Nanobody Design Against a Rhizobium Immunity Protein

The target is an immunity protein 63 domain-containing protein from Rhizobium leguminosarum.

Target sequence: MQFQGDGMATPYVDLRDNDEIYYVVEERGVELERVKCSSIDDVLYFLFSDITHDMASSHAATHGKPGTEFRRLMFQEQLRLLELASKEWRLKRELEIEEVLRKAPYNDGIT

Starting nanobody: EVQLVESGGGVVQPGGSLRLSCAASGSRFRRLFLYWYRQAAGIERELIATIPSVGGTNYVDSVKGRFTISRDNSENTMYLQMNSLRAEDTGLYYCAAISAGSPPAAQYWGQGTLVTVSS

Predicted starting complex, target first:
């Protein structure tokens, strides 16, 4: 499930004795995230969201245009990638992105 | 929860330079979208520079060519190099971060560091 390296953030699954499932991210021995998952589908969603985030970030870095904010292209690509795996995951991520944008709208006018 | 701590503010003469730092903790730093804002007295907070998780930086016209935003992922720190400072650059400088790679998404702010440009 996970690849261990130099202490950089590495996701893993924590299955508790009471059948509770957590998606956990640690870096240099410090727990950064712990998300309770109600199902294996939730675990896969978080895993694919992490994978597609990195893929979409790389895409945006190489396909960006002046005057277009990085997050715009990155989010569009992440949603495209998630939809290939699941329309439900795409919708879930789209709602999360809408919340991000409500708090921090795109900054297209800054170059 | 992400915590951001700015440092490096101070008093400097016009034409001078300052370097601000923003140390971050509590999140996967390399995935943070990072921003510098400033706020002069009686004015709303203004976005002045952005640096994404990867790729290029962006600036408002008033600071372009004078300010440089950068990040050091190994030190979980963002920087703002400010050169050719002017009186209108005086204000409280905030770092901000958006965590959008893991739910729930949230926007985080530092407490600010004061920059005063005066003779």
């Amino acid at each position: 499930m996970q690849f261990q390296g130099d202490g950089m953030a590495t996701p893993y699954v924590d299955l508790r004795d009471n059948d509770e499932i957590y998606y956990v991210v640690e870096e240099r021995g410090v727990e950064l995230e712990r998300v309770k998952c109600s199902s294996i589908d939730d675990v896969l969603y978080f895993l694919f969201s992490d994978i597609t985030h990195d893929m979409a970030s790389s895409h945006a870095a190489t396909h960006g245009k002046p005057g277009t904010e990085f997050r715009r292209l990155m989010f569009q690509e992440q949603l495209r990638l998630l939809e290939l795996a699941s329309k439900e995951w795409r919708l879930k991520r789209e709602l999360e992105i809408e919340e991000v944008l409500r708090k921090a709208p795109y900054n297209d006018g800054i170059t | 929860e992400v915590q951001l701590v700015e440092s490096g503010g101070g008093v400097v003469q016009p034409g001078g330079s300052l370097r601000l730092s923003c140390a971050a903790s509590g999140s996967r730093f390399r995935r943070l979208f990072l921003y510098w804002y400033r706020q002069a007295a009686g004015i709303e907070r203004e976005l002045i520079a952005t640096i994404p998780s990867v790729g290029g930086t962006n600036y408002v016209d008033s600071v372009k060519g004078r300010f440089t935003i950068s990040r050091d992922n190994s030190e979980n720190t963002m920087y703002l190099q400010m050169n050719s400072l002017r009186a209108e650059d005086t204000g409280l400088y905030y770092c901000a971060a958006i965590s959008a790679g893991s739910p729930p998404a949230a926007q985080y702010w530092g407490q600010g560091t004061l920059v005063t440009v005066s003779s």

The target's site has an acidic patch (Glu33, Asp50, Asp54), a nonpolar helical patch (Phe70, Met74, Phe75) and a tail ending in Ile110 and Thr111. The nanobody meets the acids with CDR1 arginines, the nonpolar patch with all three binding loops, and the tail with CDR2 and framework residues.

All structures and binding effects described here are computed predictions rather than measurements. Each design is made from, and compared with, the best so far, called the incumbent. Residues belong to the nanobody unless marked as the target's.

1. Tyr35 to Asp, Asn58 to Ile and Gln107 to Trp make a design far inferior by the score. Ile58 still lies against the tail and Trp107 meets target Ala104, but hydrogen bonds from Tyr35 to target Arg71 and Lys64 to target Thr111 disappear. The added packing apparently fails to compensate.

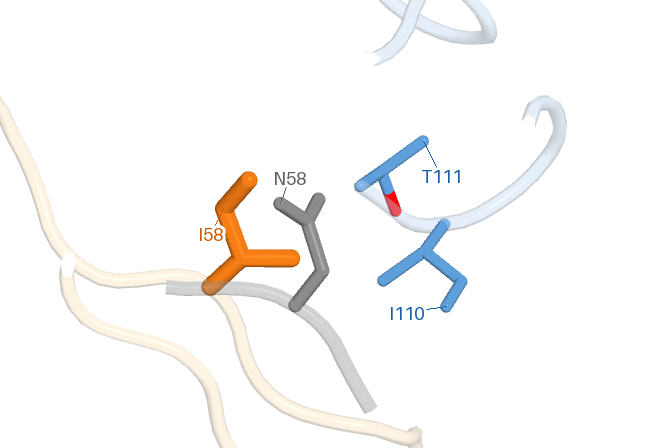
Asn58 to Ile beside target Ile110 and Thr111, with the old side chain gray, the new one orange and target residues blue. In every panel, a dashed line is a polar contact in that particular model; the description keeps to bonds found in a majority of the models.

2. With Asn58 to Asp, Ala100 to Asp and Ala106 to Ser, predicted affinity is essentially unchanged, and the incumbent stays. In CDR3, position 100 trades target Phe75 for target His53 but keeps its backbone hydrogen bond to target Arg93. Phe33 picks up target Phe75, perhaps balancing the exchange.

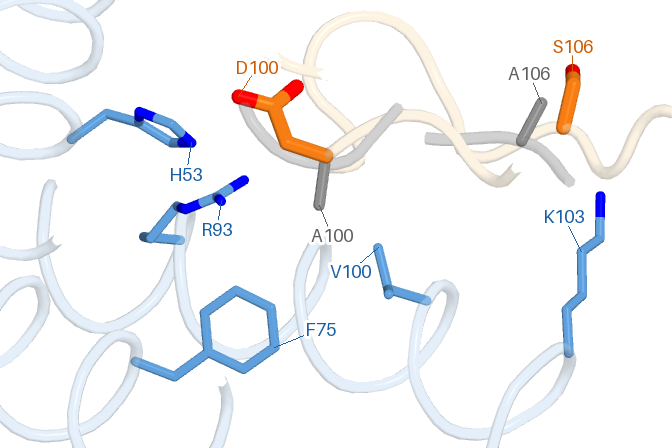
Ala100 to Asp and Ala106 to Ser, with target His53, Phe75, Arg93 and Lys103.

3. Ser27 to Arg, Ile98 to Glu and Pro103 to Asp sharply decrease predicted affinity. No reliable complex emerges. Ile98 in CDR3 rests on target Ala104 in the incumbent, so a charge there may be costly.

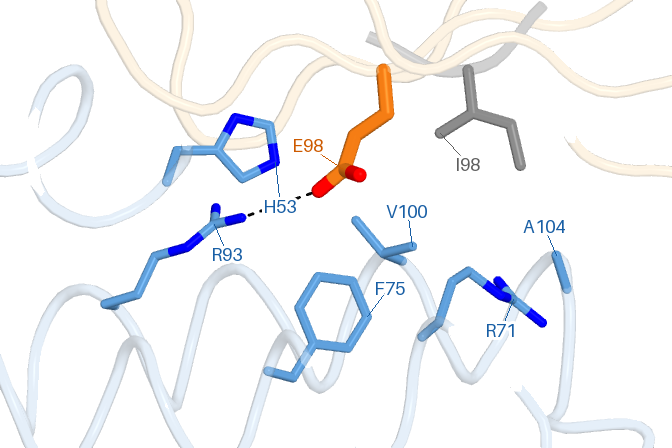
Ile98 to Glu, with target Arg71, Val100 and Ala104.

4. Combining Arg30 to Gln, Ser53 to Arg and Gly101 to Arg is far inferior by the score. The nanobody's placement is uncertain, though neutral glutamine cannot reproduce Arg30's salt bridge to target Asp54.

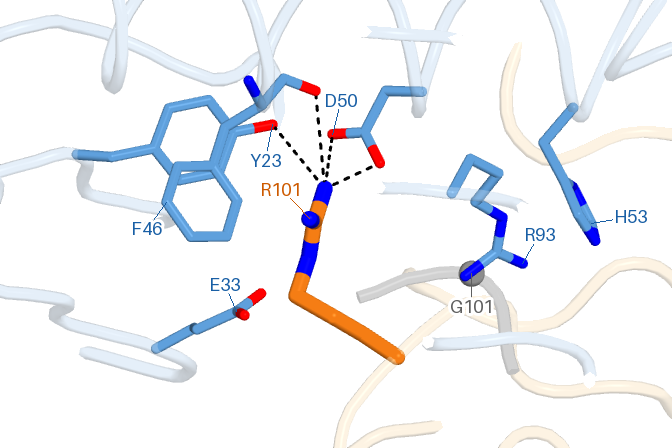
Gly101 to Arg, with target Glu33, Asp50, His53 and Arg93.

5. Thr50 to Ile, Asn58 to Thr and Tyr59 to Thr, all in CDR2, decrease predicted affinity. Ile50 adds contact with target Asn107, but Lys64 and the backbone at 59 lose their hydrogen bonds to target Thr111, possibly loosening the tail.

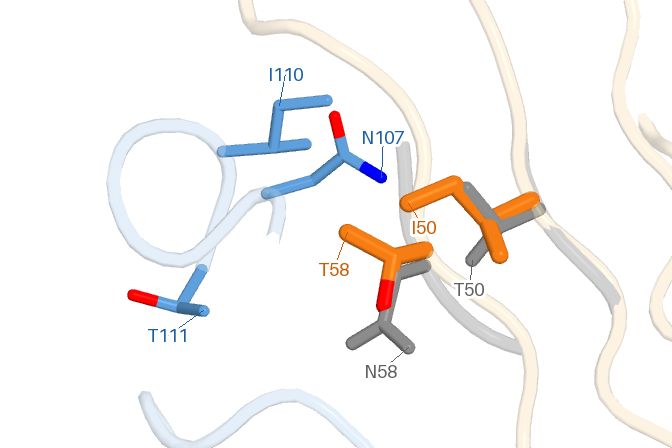
Asn58 to Thr and Thr50 to Ile, with target Asn107, Ile110 and Thr111.

6. Ser27 to Met, Tyr35 to Glu and Tyr59 to Arg leave the design about level by the score, and are not kept. Hydrogen bonds to target Arg71 and Thr111 vanish, as does Arg28's salt bridge to target Glu33. These links seem dispensable, which weakens them as explanations for designs 1 and 5.

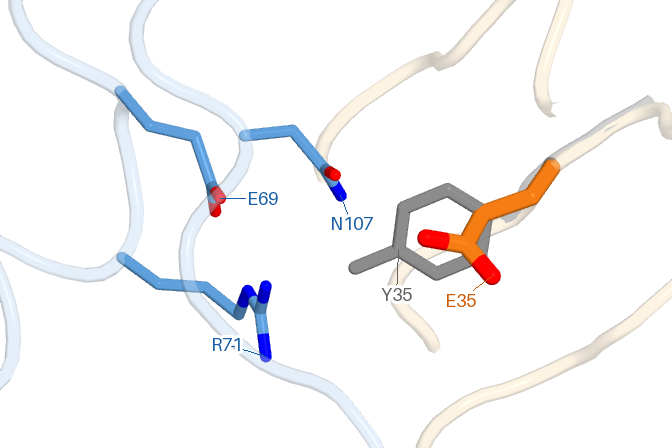
Tyr35 to Glu, with target Glu69, Arg71 and Asn107.

7. After Arg28 to Lys, Tyr35 to Lys and Tyr59 to His, predicted affinity decreases greatly. The new contacts cannot be assigned with confidence. Lysine may poorly replace Arg28, whose broad guanidinium group can bridge target Glu33 and Asp50.

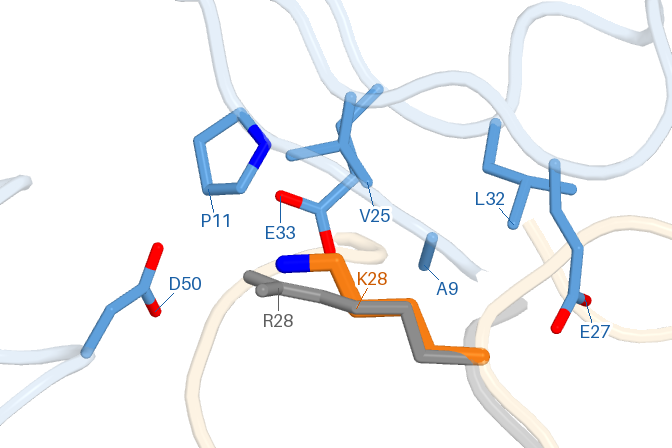
Arg28 to Lys laid onto the incumbent's pose, with target Ala9, Val25, Glu33 and Asp50.

8. Arg31 to Lys, Tyr59 to Trp and Ile98 to Ser prove far inferior by the score. No dependable structure explains this, but small, polar serine plausibly gives up Ile98's nonpolar contact with target Ala104.

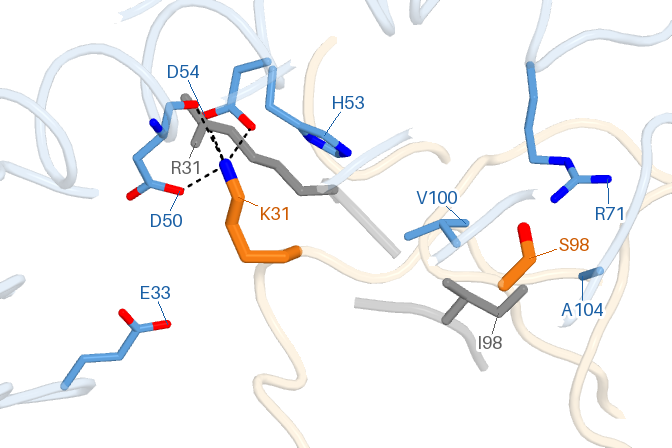
Arg31 to Lys and Ile98 to Ser, with target Asp50, Asp54 and Ala104.

9. Arg31 to Lys, Pro52 to Ser and Pro103 to Ser decrease predicted affinity. Lys31 preserves the salt bridges to target Asp50 and Asp54, and Ser52 still meets target Phe70. Position 103 leaves target Glu96, and Arg28 loses target Glu33. Removing prolines may also make the loops more flexible.

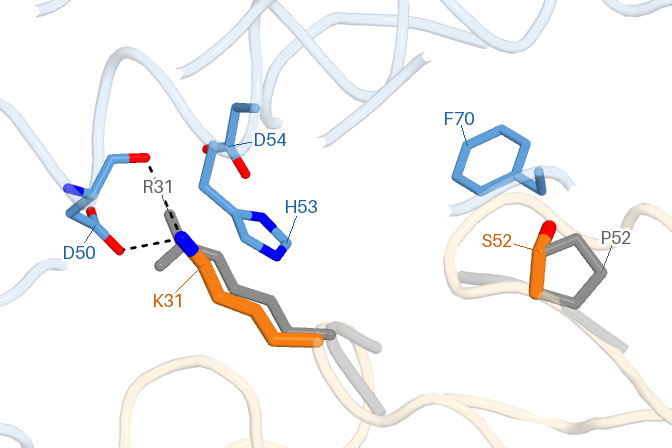
Arg31 to Lys and Pro52 to Ser, with target Asp50, Asp54 and Phe70.

10. The design carrying Arg31 to Gly, Val54 to Trp and Pro103 to Lys is far inferior by the score. Its binding mode is unresolved. Glycine cannot pair with the target's aspartates, and tryptophan may crowd target Ser57 and Ala61.

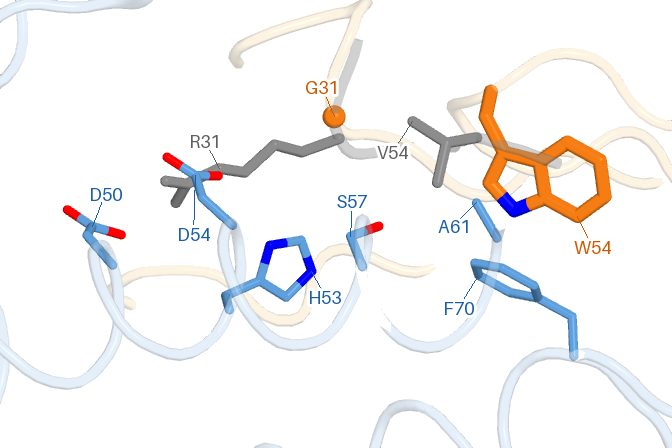
Val54 to Trp and Arg31 to Gly, with target Asp50, Asp54, Ser57 and Ala61.

11. With Ser27 to Arg, Arg30 to Tyr and Ser53 to Tyr, predicted affinity decreases steeply. The modelled arrangement is unreliable. As in design 4, position 30 loses its charge while 53 gains bulk, and either could matter.

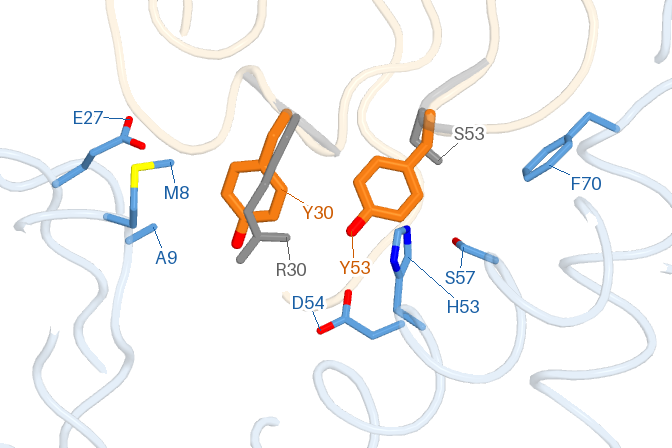
Arg30 to Tyr and Ser53 to Tyr laid onto the incumbent's pose, with target Asp54, Ser57 and Phe70.

12. Arg28 to Lys, Arg31 to Lys and Gly101 to Arg are together far inferior by the score. Both lysines pair with target Asp50, and Arg101 takes over target Glu33 from position 28. However, Phe33 shifts from target Phe70 to target Phe75, which Ala100 loses. The new salt bridges may come at the expense of packing.

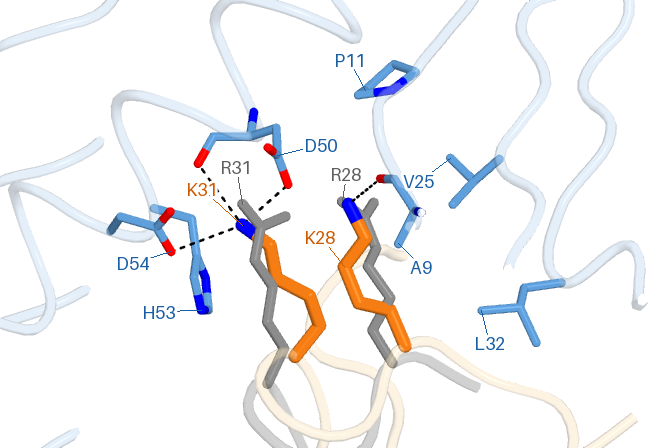
Arg28 to Lys and Arg31 to Lys, with target Ala9, Val25, Asp50 and Asp54.

13. Asn58 to Ser, Ile98 to Val and Ala100 to Thr increase predicted affinity, giving a new incumbent. Ser58 and Val98 keep their predecessors' contacts. Thr100, with both a hydroxyl and a methyl, hydrogen-bonds to target His53 and nestles against target Arg71, Met74 and Phe75. Nearby Ser102 gains target Tyr45, Phe46 and Ser49. A better-seated CDR3 probably outweighs contacts lost by Arg31 and Tyr35.

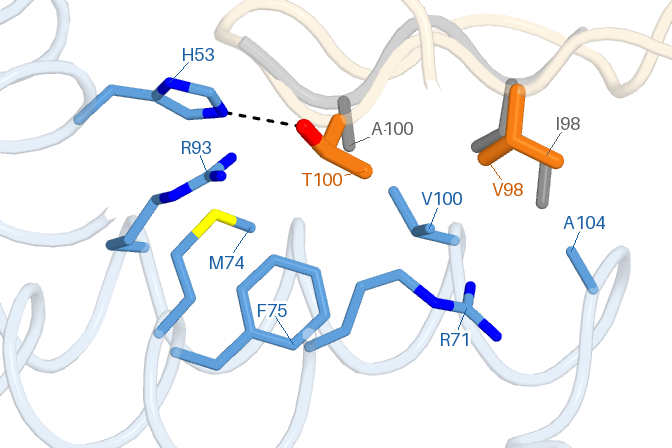
Ala100 to Thr and Ile98 to Val, with target His53, Met74, Phe75 and Ala104.

14. Adding Arg31 to Lys, Pro52 to Asn and Tyr59 to Phe is superior by the score, and all three carry forward. Lys31 keeps the salt bridges despite losing a hydrogen bond, Asn52 stays on target Phe70, and Phe59 only grazes the tail. The gain may be indirect, as Val54 now reaches target Phe70 and Val60 meets target Ile110.

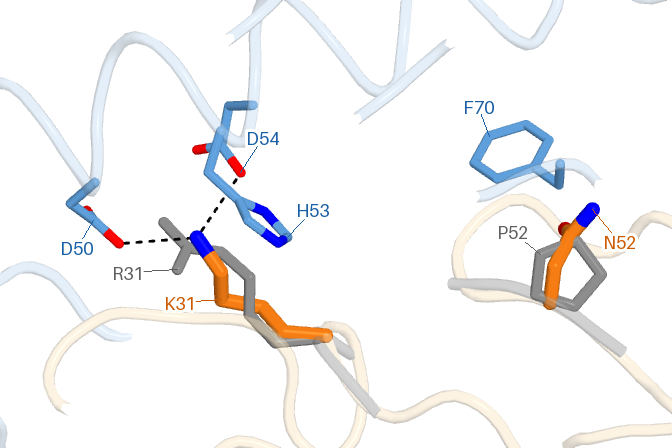
Arg31 to Lys and Pro52 to Asn, with target Asp50, Asp54 and Phe70.

15. Ser27 to Tyr, Tyr35 to Gln and Gly101 to Lys decrease predicted affinity. Lys101 gains a salt bridge to target Glu33, but Phe33 loses target Met74 and Val60 loses target Ile110. As in design 12, a long side chain at 101 may disturb packing elsewhere.

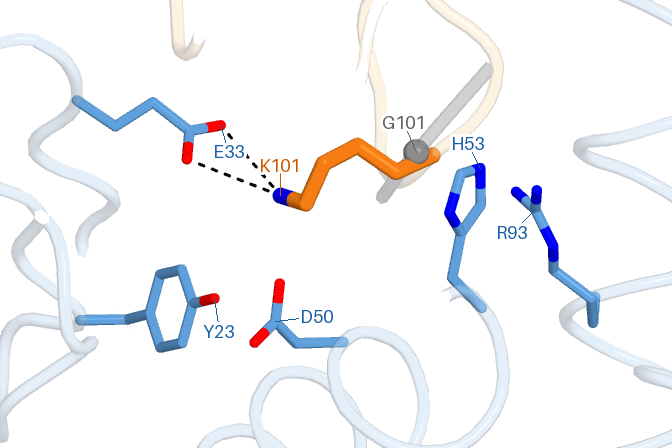
Gly101 to Lys, with target Glu33, Asp50 and Arg93.

16. Arg30 to Ser, Thr57 to Arg and Ser102 to Thr yield a design inferior by the score. Thr102 retains hydrogen bonds to target Arg93 and Glu96, and Arg57 merely brushes the tail. The likeliest cost is Arg30's lost salt bridge to target Asp54.

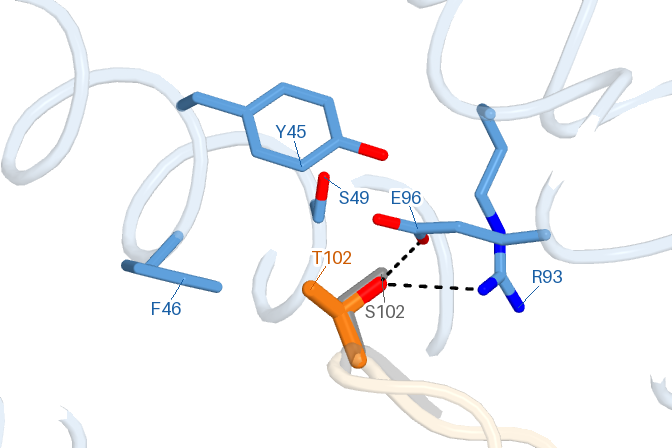
Ser102 to Thr, with target Tyr45, Phe46, Arg93 and Glu96.

17. With Thr100 to Val, Pro103 to Ser and Pro104 to Arg, predicted affinity increases, and this design becomes the incumbent. The nanobody's Val100 gives up hydrogen bonding to target His53 and lies against the target's Phe75 and Val100. Ser103 hydrogen-bonds to target Glu33, while position 104 leaves target Glu96 and Glu99 to bond with the backbone of target Leu32. CDR3 appears to suit both the nonpolar surface and the polar strand better.

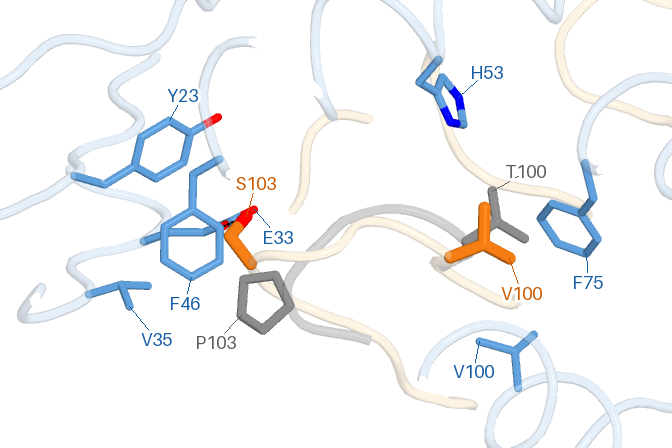
Thr100 to Val and Pro103 to Ser, with target Glu33, Phe46, Phe75 and Val100.

18. Phe59 to Tyr, Ser99 to Asn and Val100 to Thr are far inferior by the score. Thr100 regains target His53 but loses target Val100, and Ser102 loses its hydrogen bond to target Tyr45. Positions 59 and 99 make little contact before or after, so the size of the drop is not well explained.

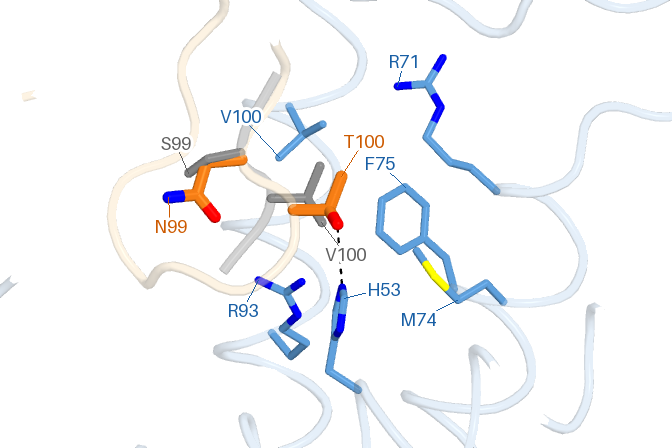
Val100 to Thr and Ser99 to Asn, with target His53, Phe75 and Val100.

19. Val54 to Lys, Ser99 to Asn and Val100 to Thr decrease predicted affinity. Lys54 keeps valine's partners, while Thr100 again exchanges target Val100 for target His53 and Ser102 loses target Tyr45. This loop may prefer valine at 100, although Asn99, present both times, could instead be distorting it.

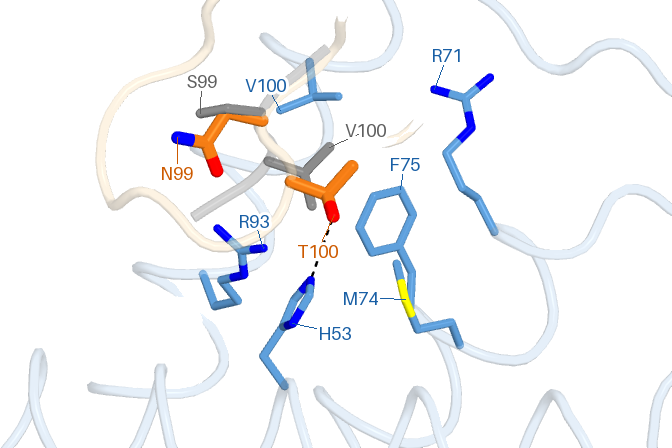
Val100 to Thr and Ser99 to Asn, with target His53, Met74, Phe75 and Val100.

Design 17 is the best overall, far superior to the start by the score, with a confidently predicted interface. It carries Arg31 to Lys, Pro52 to Asn, Asn58 to Ser, Tyr59 to Phe, Ile98 to Val, Ala100 to Val, Pro103 to Ser and Pro104 to Arg.

Final nanobody: EVQLVESGGGVVQPGGSLRLSCAASGSRFRKLFLYWYRQAAGIERELIATINSVGGTSFVDSVKGRFTISRDNSENTMYLQMNSLRAEDTGLYYCAAVSVGSSRAAQYWGQGTLVTVSS

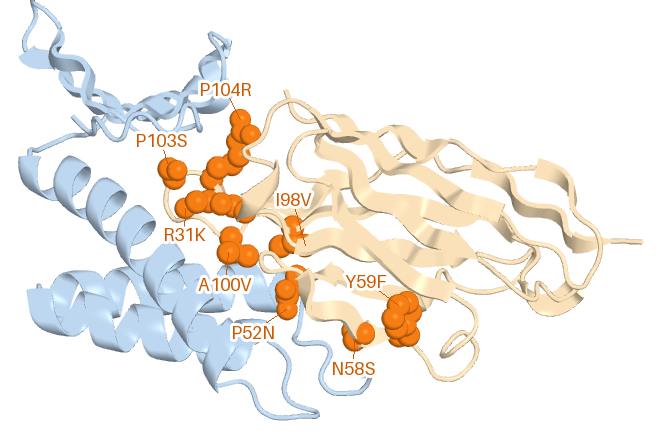
The final complex, with the target pale blue, the nanobody pale orange and side chains that differ from the start as orange spheres.

Because no mutation appears alone, preferences at single positions are inferences. In CDR1, the predictions favor positive charge facing target Asp50 and Asp54: arginine at 28 and 30, and lysine or arginine at 31. They retain aromatic Phe33 and compact Val54 on the nonpolar patch, with Leu47 and Ser58 against the tail.

In CDR3, they favor small branched hydrophobic residues at 98 and 100, small hydrogen-bonding residues at 102 and 103, and arginine at 104. Context matters, since Ser103 and Lys31 also occur in inferior designs. The predictions disfavor removing the charge at 30 or 31, lysine at 28, polar residues at 98, bulk at 53, and long basic side chains in place of Gly101, even when these add a salt bridge.